# Working a nanobody against a ribosomal subunit interface protein

The most distinctive residue at this site is a phenylalanine on a helix, with acidic side chains nearby and a short loop just before it. It belongs to the target, a ribosomal subunit interface protein from Alphaproteobacteria (possibly one domain of it). All structures and binding effects here were computed, so none should be taken as an experimental finding.

Target sequence: MQVILHNHDAVHGFESAQEFAEDVLGRALKGKSDKLTRVEIWISDENSHKGGADDKRCSMEAHPKGRKPVGVKNFAADIPAAIRGAATKLSHALEHELRK

Starting nanobody: QVQLVESGGGLVQTGGSLRLSCAASGRTSSIYFMGWFRQAPGKEREFVSSILWSDGYTFYANSVKGRFTISRDNAKNTVYLQMNSLKAEDTAVYYCAAITTSSLRYSSSSKYGYWGQGTQVTVSS

In silico complex, binder last:
């Protein structure tokens, strides 16, 4: 399973989240990763004004072998939490899709 | 500024256990990651384990997974490394270190701005 982090330079002030994302996905997708070719990741800083405490977005798209891609997105207060939440959602979505 | 003081090193037989401690003082509210590196004689300093301070999410080098456990006590600004099933290859000086920037490169020693003086761990057969 390949992990492709897009827009890593678009999150100003962060150095690459590649190794963090690889560890998080490796744990969240344990037992599923050999059925995937890749996971693509997008991280952005959504400027929410007043009441938007969860302004960091992480989107993920998993590519199962021989099946349509599965996508999720997650919003959180910081980048690590956004990534972890997206990985959890992706694990649940893949469990459902791969059961079919 | 952040000061780091390690303790708990010593001599132990293979298969044994040790618990290292690292107490942080100073501007501890700036800590983003706290972790452990080690250096054996004639080798480069290598990553062992780290913990994301905000929520306690943990990371391990492959060579120590399942044997070492990192933990924290936020009230004491202290991180611990429980080392079980010790091997001769674990013999090294163990350094506590901290990232105080917003870097997610937890395994890169160059991202850790503060370091302790180190504590010796020796594993004998």
């Amino acid at each position: 399973m390949q992990v492709i982090l897009h827009n890593h330079d678009a999150v100003h002030g962060f150095e690459s989240a590649q190794e963090f994302a690889e560890d998080v996905l490796g744990r969240a997708l344990k037992g599923k990763s050999d059925k995937l070719t890749r996971v693509e990741i997008w991280i952005s800083d959504e400027n929410s004004h007043k009441g938007g405490a969860d302004d960091k977005r992480c989107s993920m798209e998993a590519h199962p072998k021989g099946r349509k891609p599965v996508g999720v997105k997650n919003f959180a207060a910081d980048i690590p939490a956004a990534i972890r939440g997206a990985a959890t959602k992706l694990s649940h979505a893949l469990e459902h899709e791969l059961r079919k | 500024q952040v000061q780091l003081v390690e303790s708990g090193g010593g001599l132990v037989q293979t298969g044994g256990s040790l618990r290292l401690s690292c107490a942080a003082s100073g501007r501890t509210s700036s800590i983003y990651f706290m972790g452990w590196f080690r250096q054996a004689p004639g080798k480069e300093r290598e990553f062992v384990s780290s913990i994301l301070w905000s929520d306690g999410y943990t990371f391990y080098a492959n060579s120590v997974k399942g044997r070492f456990t990192i933990s924290r006590d936020n009230a004491k600004n202290t991180v611990y490394l429980q080392m079980n099933s010790l091997k001769a290859e674990d013999t090294a000086v163990y350094y506590c270190a901290a990232i105080t920037t917003s870097s997610l490169r937890y395994s890169s020693s160059s991202k850790y701005g503060y370091w302790g003086q180190g504590t010796q761990v020796t594993v004998s057969s």

Numbering runs sequentially along each chain, not by an antibody scheme. In the starting model, the binder's CDR3 lay along the target's G13 to F20 stretch, while CDR2 reached F20, D23, V24, R27, P80 and R84. Every swap was on the binder, and each round was compared with the baseline, the best design up to that point.

## 1. L104Y and Y106L

Scoring L104Y with Y106L suggested far poorer binding. In CDR3, L104 had nestled among target F14, A17, F20 and P80, while Y106 lay against E19 and F20. The variant had no reliable placement. A bulky, polar-tipped ring may have suited that greasy hollow badly, or losing the ring at 106 may have hurt.

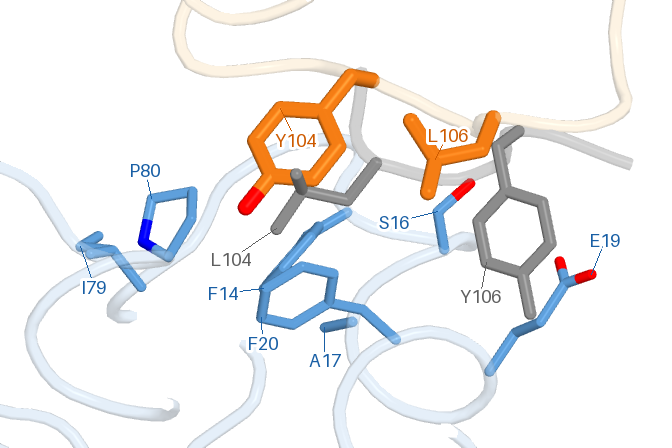
L104Y and Y106L near target F14, E19, F20 and P80, with old side chains gray, new ones orange and target residues blue. These views use one predicted model apiece and draw its polar contacts as dashes; the text follows the consensus of the predictions, so the two can differ.

## 2. Y57Q and S102Q

With Y57Q and S102Q, the complex was predicted to form about as readily. Y57 in CDR2 had covered target V24, R27 and R84 and hydrogen-bonded to R27; glutamine only grazed them. In CDR3, Q102 lost serine's hydrogen bond to the target's G13 backbone. Neither set of contacts seemed essential, and the baseline stayed.

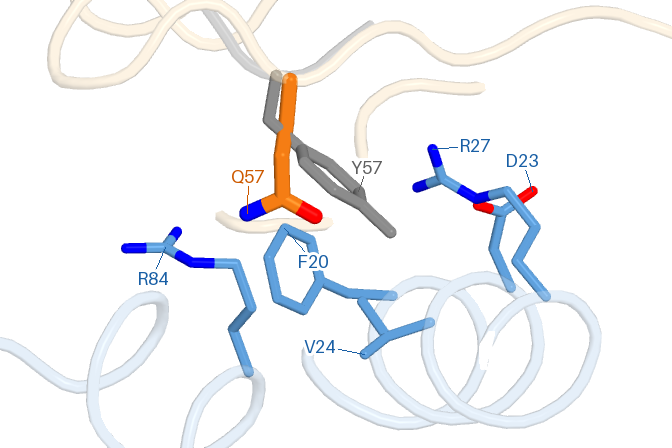
Y57Q beside target V24, R27 and R84.

## 3. S102G and R105P

Computed for S102G with R105P: much weaker binding. S102 had bonded to target G13, R105 had only brushed S16 and E19, and no dependable complex emerged afterward. Since round 2 tolerated losing the G13 bond, loop shape was the likelier problem: glycine loosens a backbone and proline restricts it.

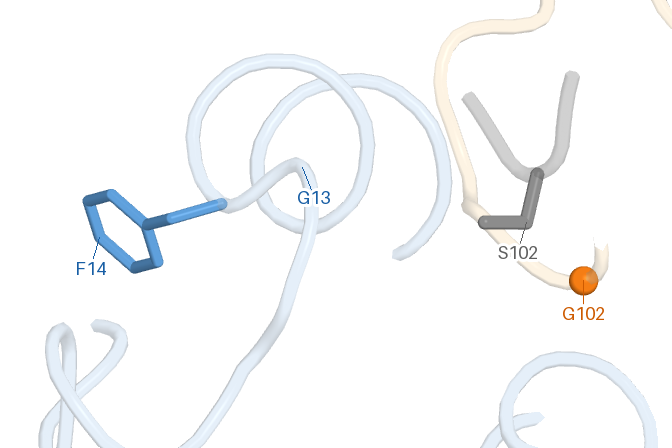
S102G beside target G13 and F14.

## 4. L104F and Y106L

The predicted effect of L104F with Y106L was strongly detrimental, and the model could not settle on a complex. Phenylalanine kept position 104 hydrophobic for the target's F14, A17, F20 and P80, so the hydroxyl was probably not the whole problem in round 1. Both variants, however, also removed Y106's ring from target F20.

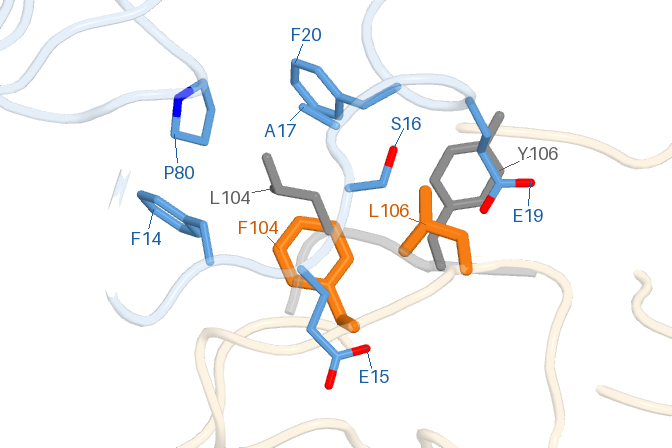
L104F and Y106L, laid onto the earlier pose, near target F14, A17, E19, F20 and P80.

## 5. L104I and S107I

Scoring L104I with S107I pointed to much poorer binding, with no trustworthy pose. S107 in CDR3 had hydrogen-bonded to target E19 through both backbone and side chain. Isoleucine has no hydroxyl, and it branches right next to the backbone, which might have strained the loop at either position or spoiled the fit of 104 against target F20.

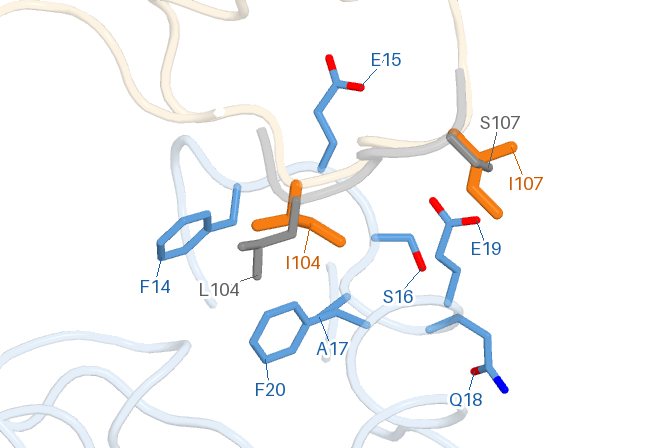
L104I and S107I, laid onto the earlier pose, near target F14, A17, E19 and F20.

## 6. D55S and Y57H

After D55S and Y57H, the complex was expected to form far less readily. D55 in CDR2 had made a salt bridge with target R84, which Y57 also leaned on. The new placement was uncertain. Given the tolerance for glutamine at 57, I would suspect the lost charge pair, though histidine could have contributed.

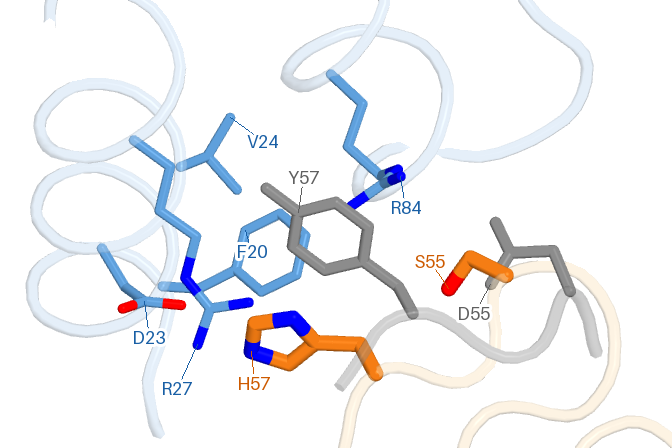
D55S and Y57H near target V24, R27 and R84.

## 7. S103R and L104M

Computed for S103R with L104M: weaker binding. Methionine kept leucine's contacts with target A17, F20 and P80, added I79 and S16, including a backbone hydrogen bond to the latter, but let go of F14. Position 103 went from skimming target E15 to skimming S16, without a salt bridge. The lost F14 contact or methionine's flexibility may have outweighed the additions.

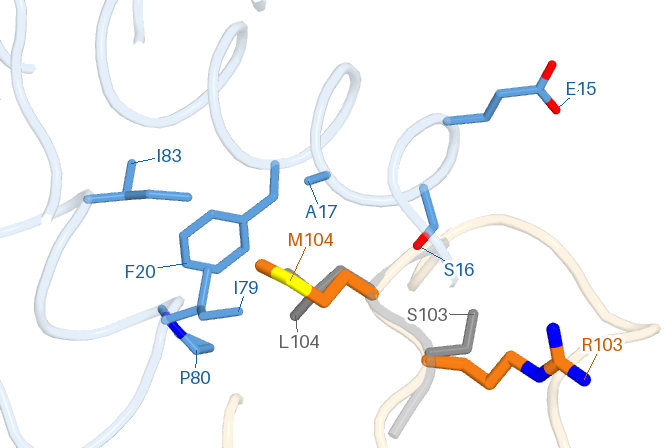
S103R and L104M near target E15, S16, F20, I79 and P80.

## 8. L52A and Y57R

The modelled effect of L52A with Y57R was severely unfavorable, leaving no credible pose. L52 in CDR2 had rested on target P80, which alanine would struggle to reach. Arginine at 57 also put a positive charge where tyrosine had lain against target R27 and R84. Either could explain the drop.

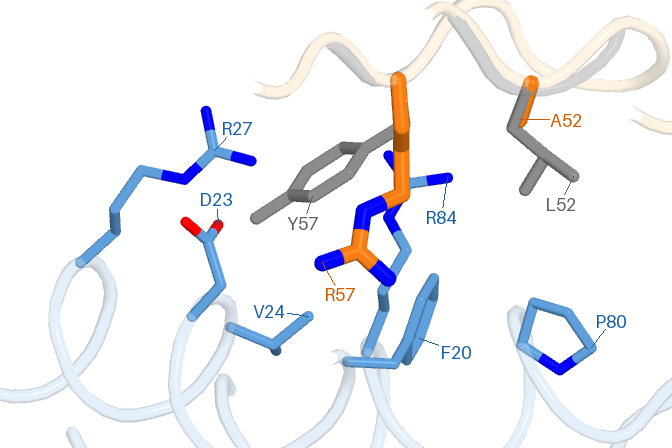
L52A and Y57R, laid onto the earlier pose, near target R27, P80 and R84.

## 9. Y57K and F59Y

Scoring Y57K with F59Y suggested far poorer binding, and the binder found no convincing position. Lysine plausibly faced repulsion from the target arginines that Y57 had contacted. F59 in CDR2 had sat against target F20 and D23, where an added hydroxyl might have lacked room.

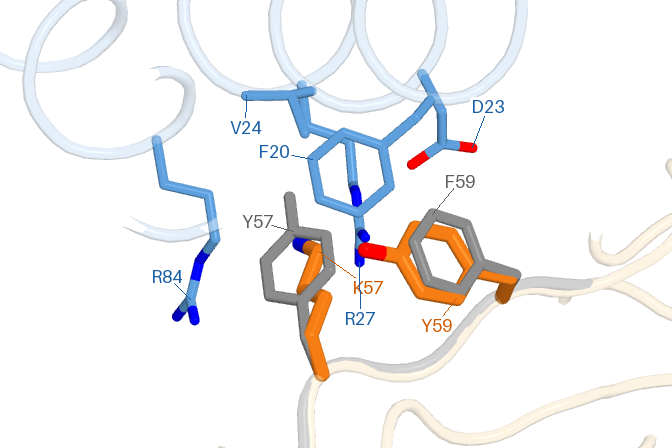
Y57K and F59Y, laid onto the earlier pose, near target F20, D23, R27 and R84.

## 10. S107W and G113A

With S107W and G113A, the complex was predicted to form more readily, and this became the baseline. Tryptophan traded serine's hydrogen bonds to target E19 for packing across E19, F20 and D23. Position 113 had no lasting target contact before or after. The broad ring was the likelier contributor, although alanine may have steadied the loop.

The rest of the interface shifted too. Binder Y32 gained contact with target F14, L52 with A81, and S54 hydrogen-bonded to D78, while Y57 left V24 and R27.

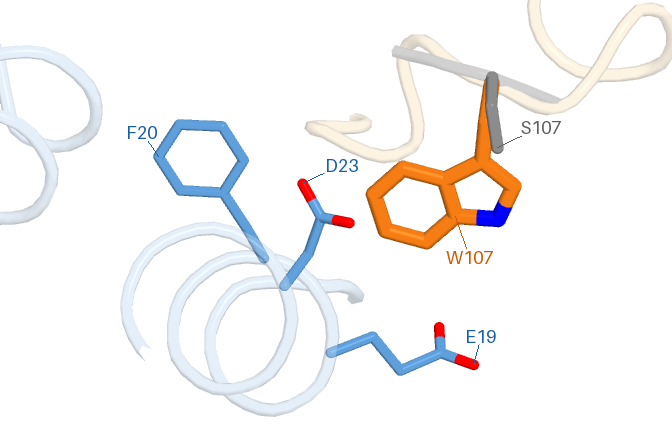
S107W near target E19, F20 and D23, with the old binder laid onto the new pose.

## 11. Y106L and W107S

Computed for Y106L with W107S: much weaker binding. In the new baseline, Y106 had packed against target F20 and D23 and hydrogen-bonded to D23 and R27; leucine managed only a backbone bond to E19. Serine at 107 recovered its E19 bonds, and CDR2 regained its older contacts while losing A81 and D78. Stripping both rings from target F20 probably cost more than those bonds returned.

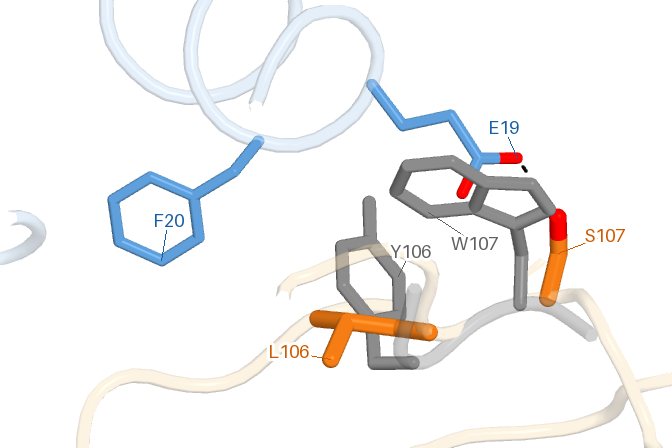
Y106L and W107S near target E19 and F20, with the old binder laid onto the new pose.

## 12. L104E and Y106R

The predicted effect of L104E with Y106R was heavily detrimental, with no well-defined complex. Glutamate brought a charge to leucine's nonpolar seat among target F14, A17, F20 and P80. Arginine could in principle pair with target D23, but it replaced a ring on F20 and risked repelling R27.

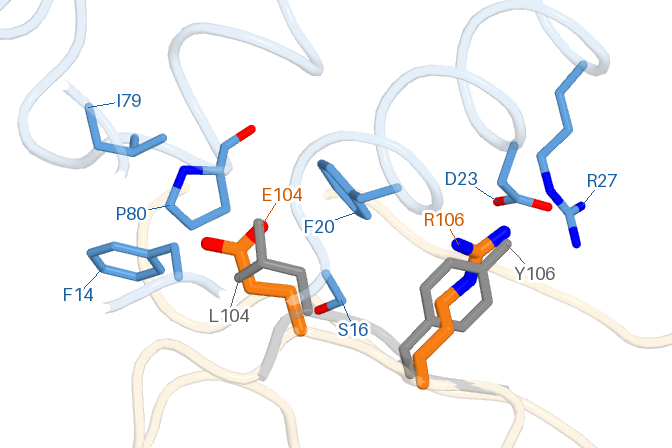
L104E and Y106R, laid onto the earlier pose, near target F14, F20, D23, R27 and P80.

## 13. F33Y and S103W

Scoring F33Y with S103W indicated far poorer binding, and the pose became unreliable. F33 in CDR1 had pressed against target F20, while S103 only brushed E15 and S16. A buried hydroxyl at 33 or a large ring crowding the target's loop could each have been responsible.

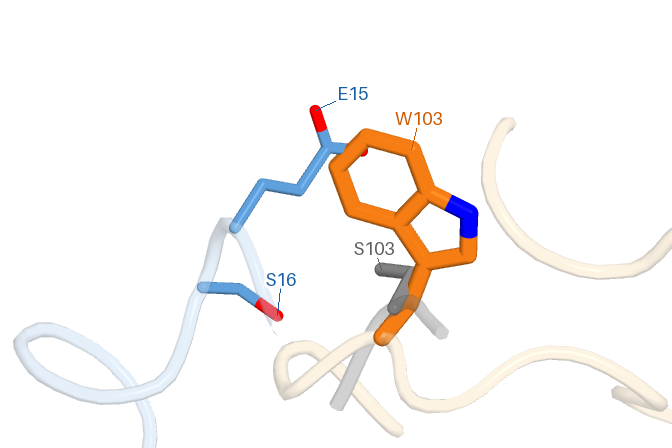
S103W, laid onto the earlier pose, beside target E15 and S16.

## 14. S54A and Y57G

After S54A and Y57G, the complex was expected to form much less readily. Alanine gave up the hydrogen bond to target D78, and glycine hardly reached R84, where tyrosine had packed. Binder F33, L52 and F59 also lost contact with target F20, A81 and V24, respectively. CDR3 gained hydrogen bonds to target E15 and S16, apparently too little to offset a loosened CDR2.

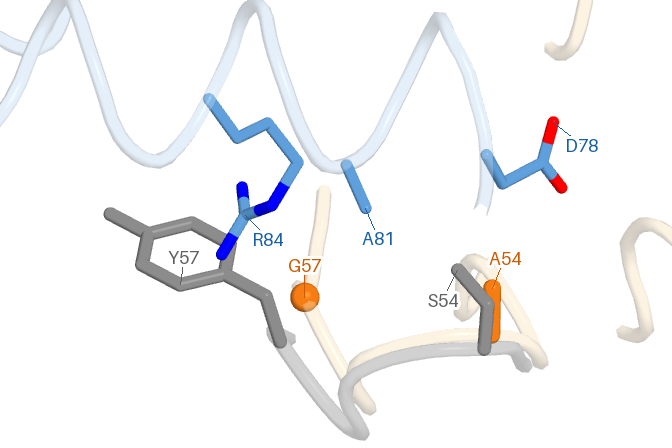
S54A and Y57G near target D78, A81 and R84.

## 15. Y32D and F33S

Computed for Y32D with F33S: far weaker binding and no secure placement. These CDR1 rings had touched target F14 and F20, respectively. Small polar replacements could not offer comparable hydrophobic cover, and the aspartate may also have been unwelcome near target D78.

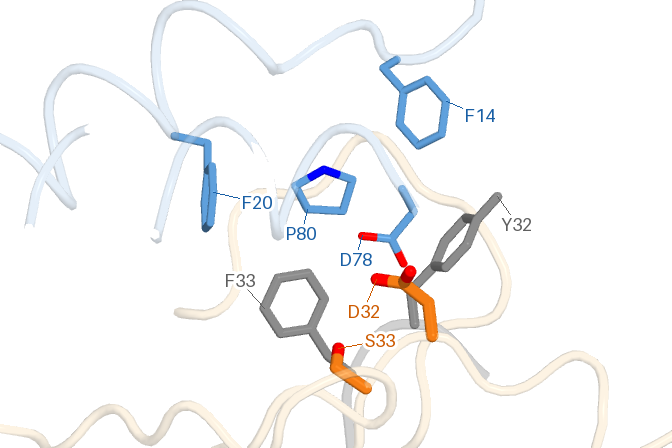
Y32D and F33S, laid onto the earlier pose, near target F14, F20 and D78.

## 16. Y32I and R105H

The modelled effect of Y32I with R105H was favorable, and the pair was carried forward. Isoleucine left target F14 and only grazed P80. R105 had lain on target S16 and formed a salt bridge with E19; histidine instead hydrogen-bonded to E15 and E19 and packed on E15. Binder D55 and W107 lost contact with target A81 and D23, respectively. The E15 contacts may have helped, but the gain had no clear explanation.

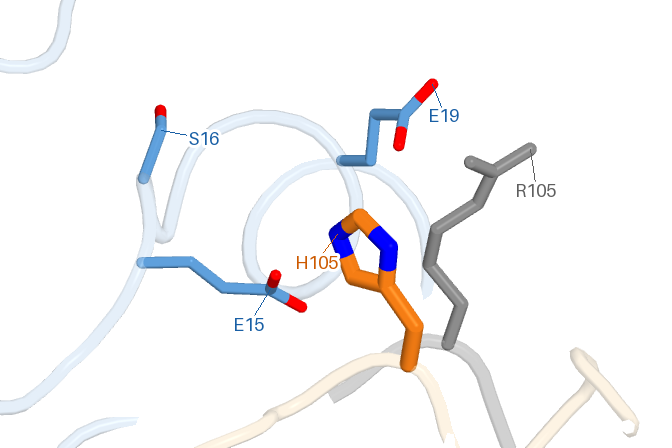
R105H beside target E15, S16 and E19.

## 17. Y57L and S102D

Scoring Y57L with S102D suggested much poorer binding. Leucine still rested on target R84, as tyrosine had. Aspartate abandoned serine's contacts with target G13 and F14 and bonded to the I79 backbone, bringing its charge close to D78. Binder Y106 also stopped packing on target D23. Repulsion between the acids was a plausible cause, since neutral glutamine had been tolerated at 102.

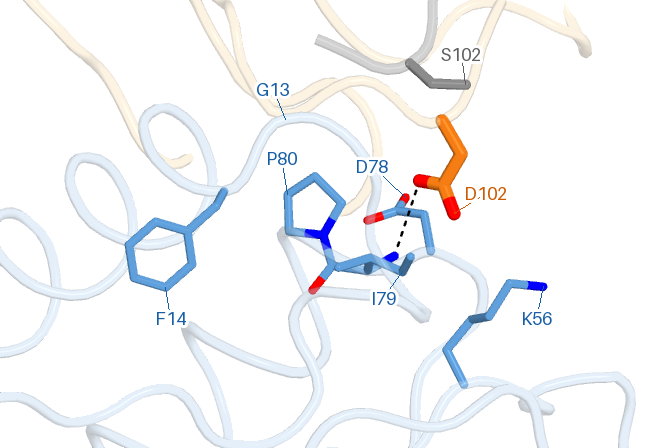
S102D near target G13, F14, D78 and I79.

## 18. S103N and H105R

With S103N and H105R, the complex was predicted to form more readily, giving a new baseline. Asparagine lost the hydrogen bond S103 had made to target E15 and only skimmed E15 and S16. The restored arginine exchanged histidine's contacts for packing on S16 and E19 and the E19 salt bridge. Binder D55 and W107 regained target A81 and D23, while K111 lost its salt bridge to E15.

Since round 16 had improved on removing this same arginine, the salt bridge alone was an unconvincing explanation. Asparagine may have influenced the loop's shape.

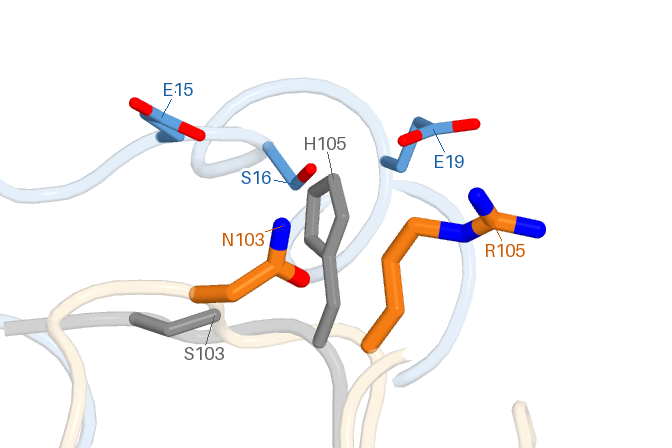
S103N and H105R beside target E15, S16 and E19.

## What this target wants

The best design came from round 18 and carried Y32I, S103N, S107W and G113A. It was predicted to bind far better than the start, with a confidently modelled interface.

Final sequence: QVQLVESGGGLVQTGGSLRLSCAASGRTSSIIFMGWFRQAPGKEREFVSSILWSDGYTFYANSVKGRFTISRDNAKNTVYLQMNSLKAEDTAVYYCAAITTSNLRYWSSSKYAYWGQGTQVTVSS

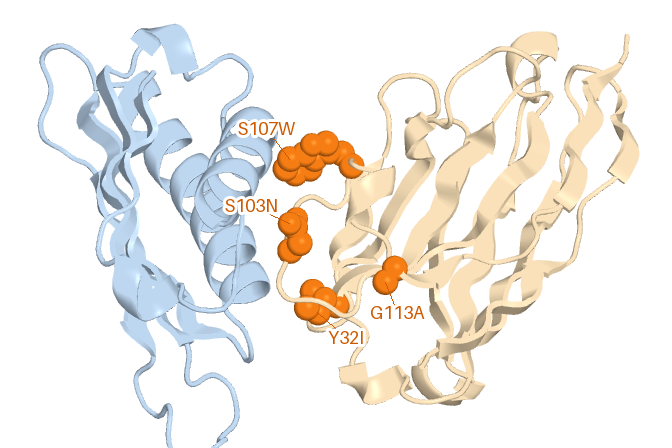
The whole final complex, with the target pale blue, the binder pale orange and side chains that differ from the start as orange spheres.

The predictions favored surrounding target F20 with hydrophobic binder side chains: phenylalanines at 33 and 59, leucine at 104, tyrosine at 106 and tryptophan at 107. L104 also filled the hollow formed by target F14, A17 and P80, and Y106 hydrogen-bonded to D23 and R27. Every variant that replaced either one fared worse.

Around that core, they favored complementary partners: binder L52 on target P80 and A81, D55 paired with R84, S54 bonded to D78, S102 against G13 and F14, and arginine or histidine at 105 facing E19.

The predictions argued against a positive charge or glycine at binder position 57, an acid at 102 or 104, glycine and proline together in CDR3, large side chains at 103, and the loss of rings around target F20. All swaps came in pairs, so these preferences for individual positions remain inferences.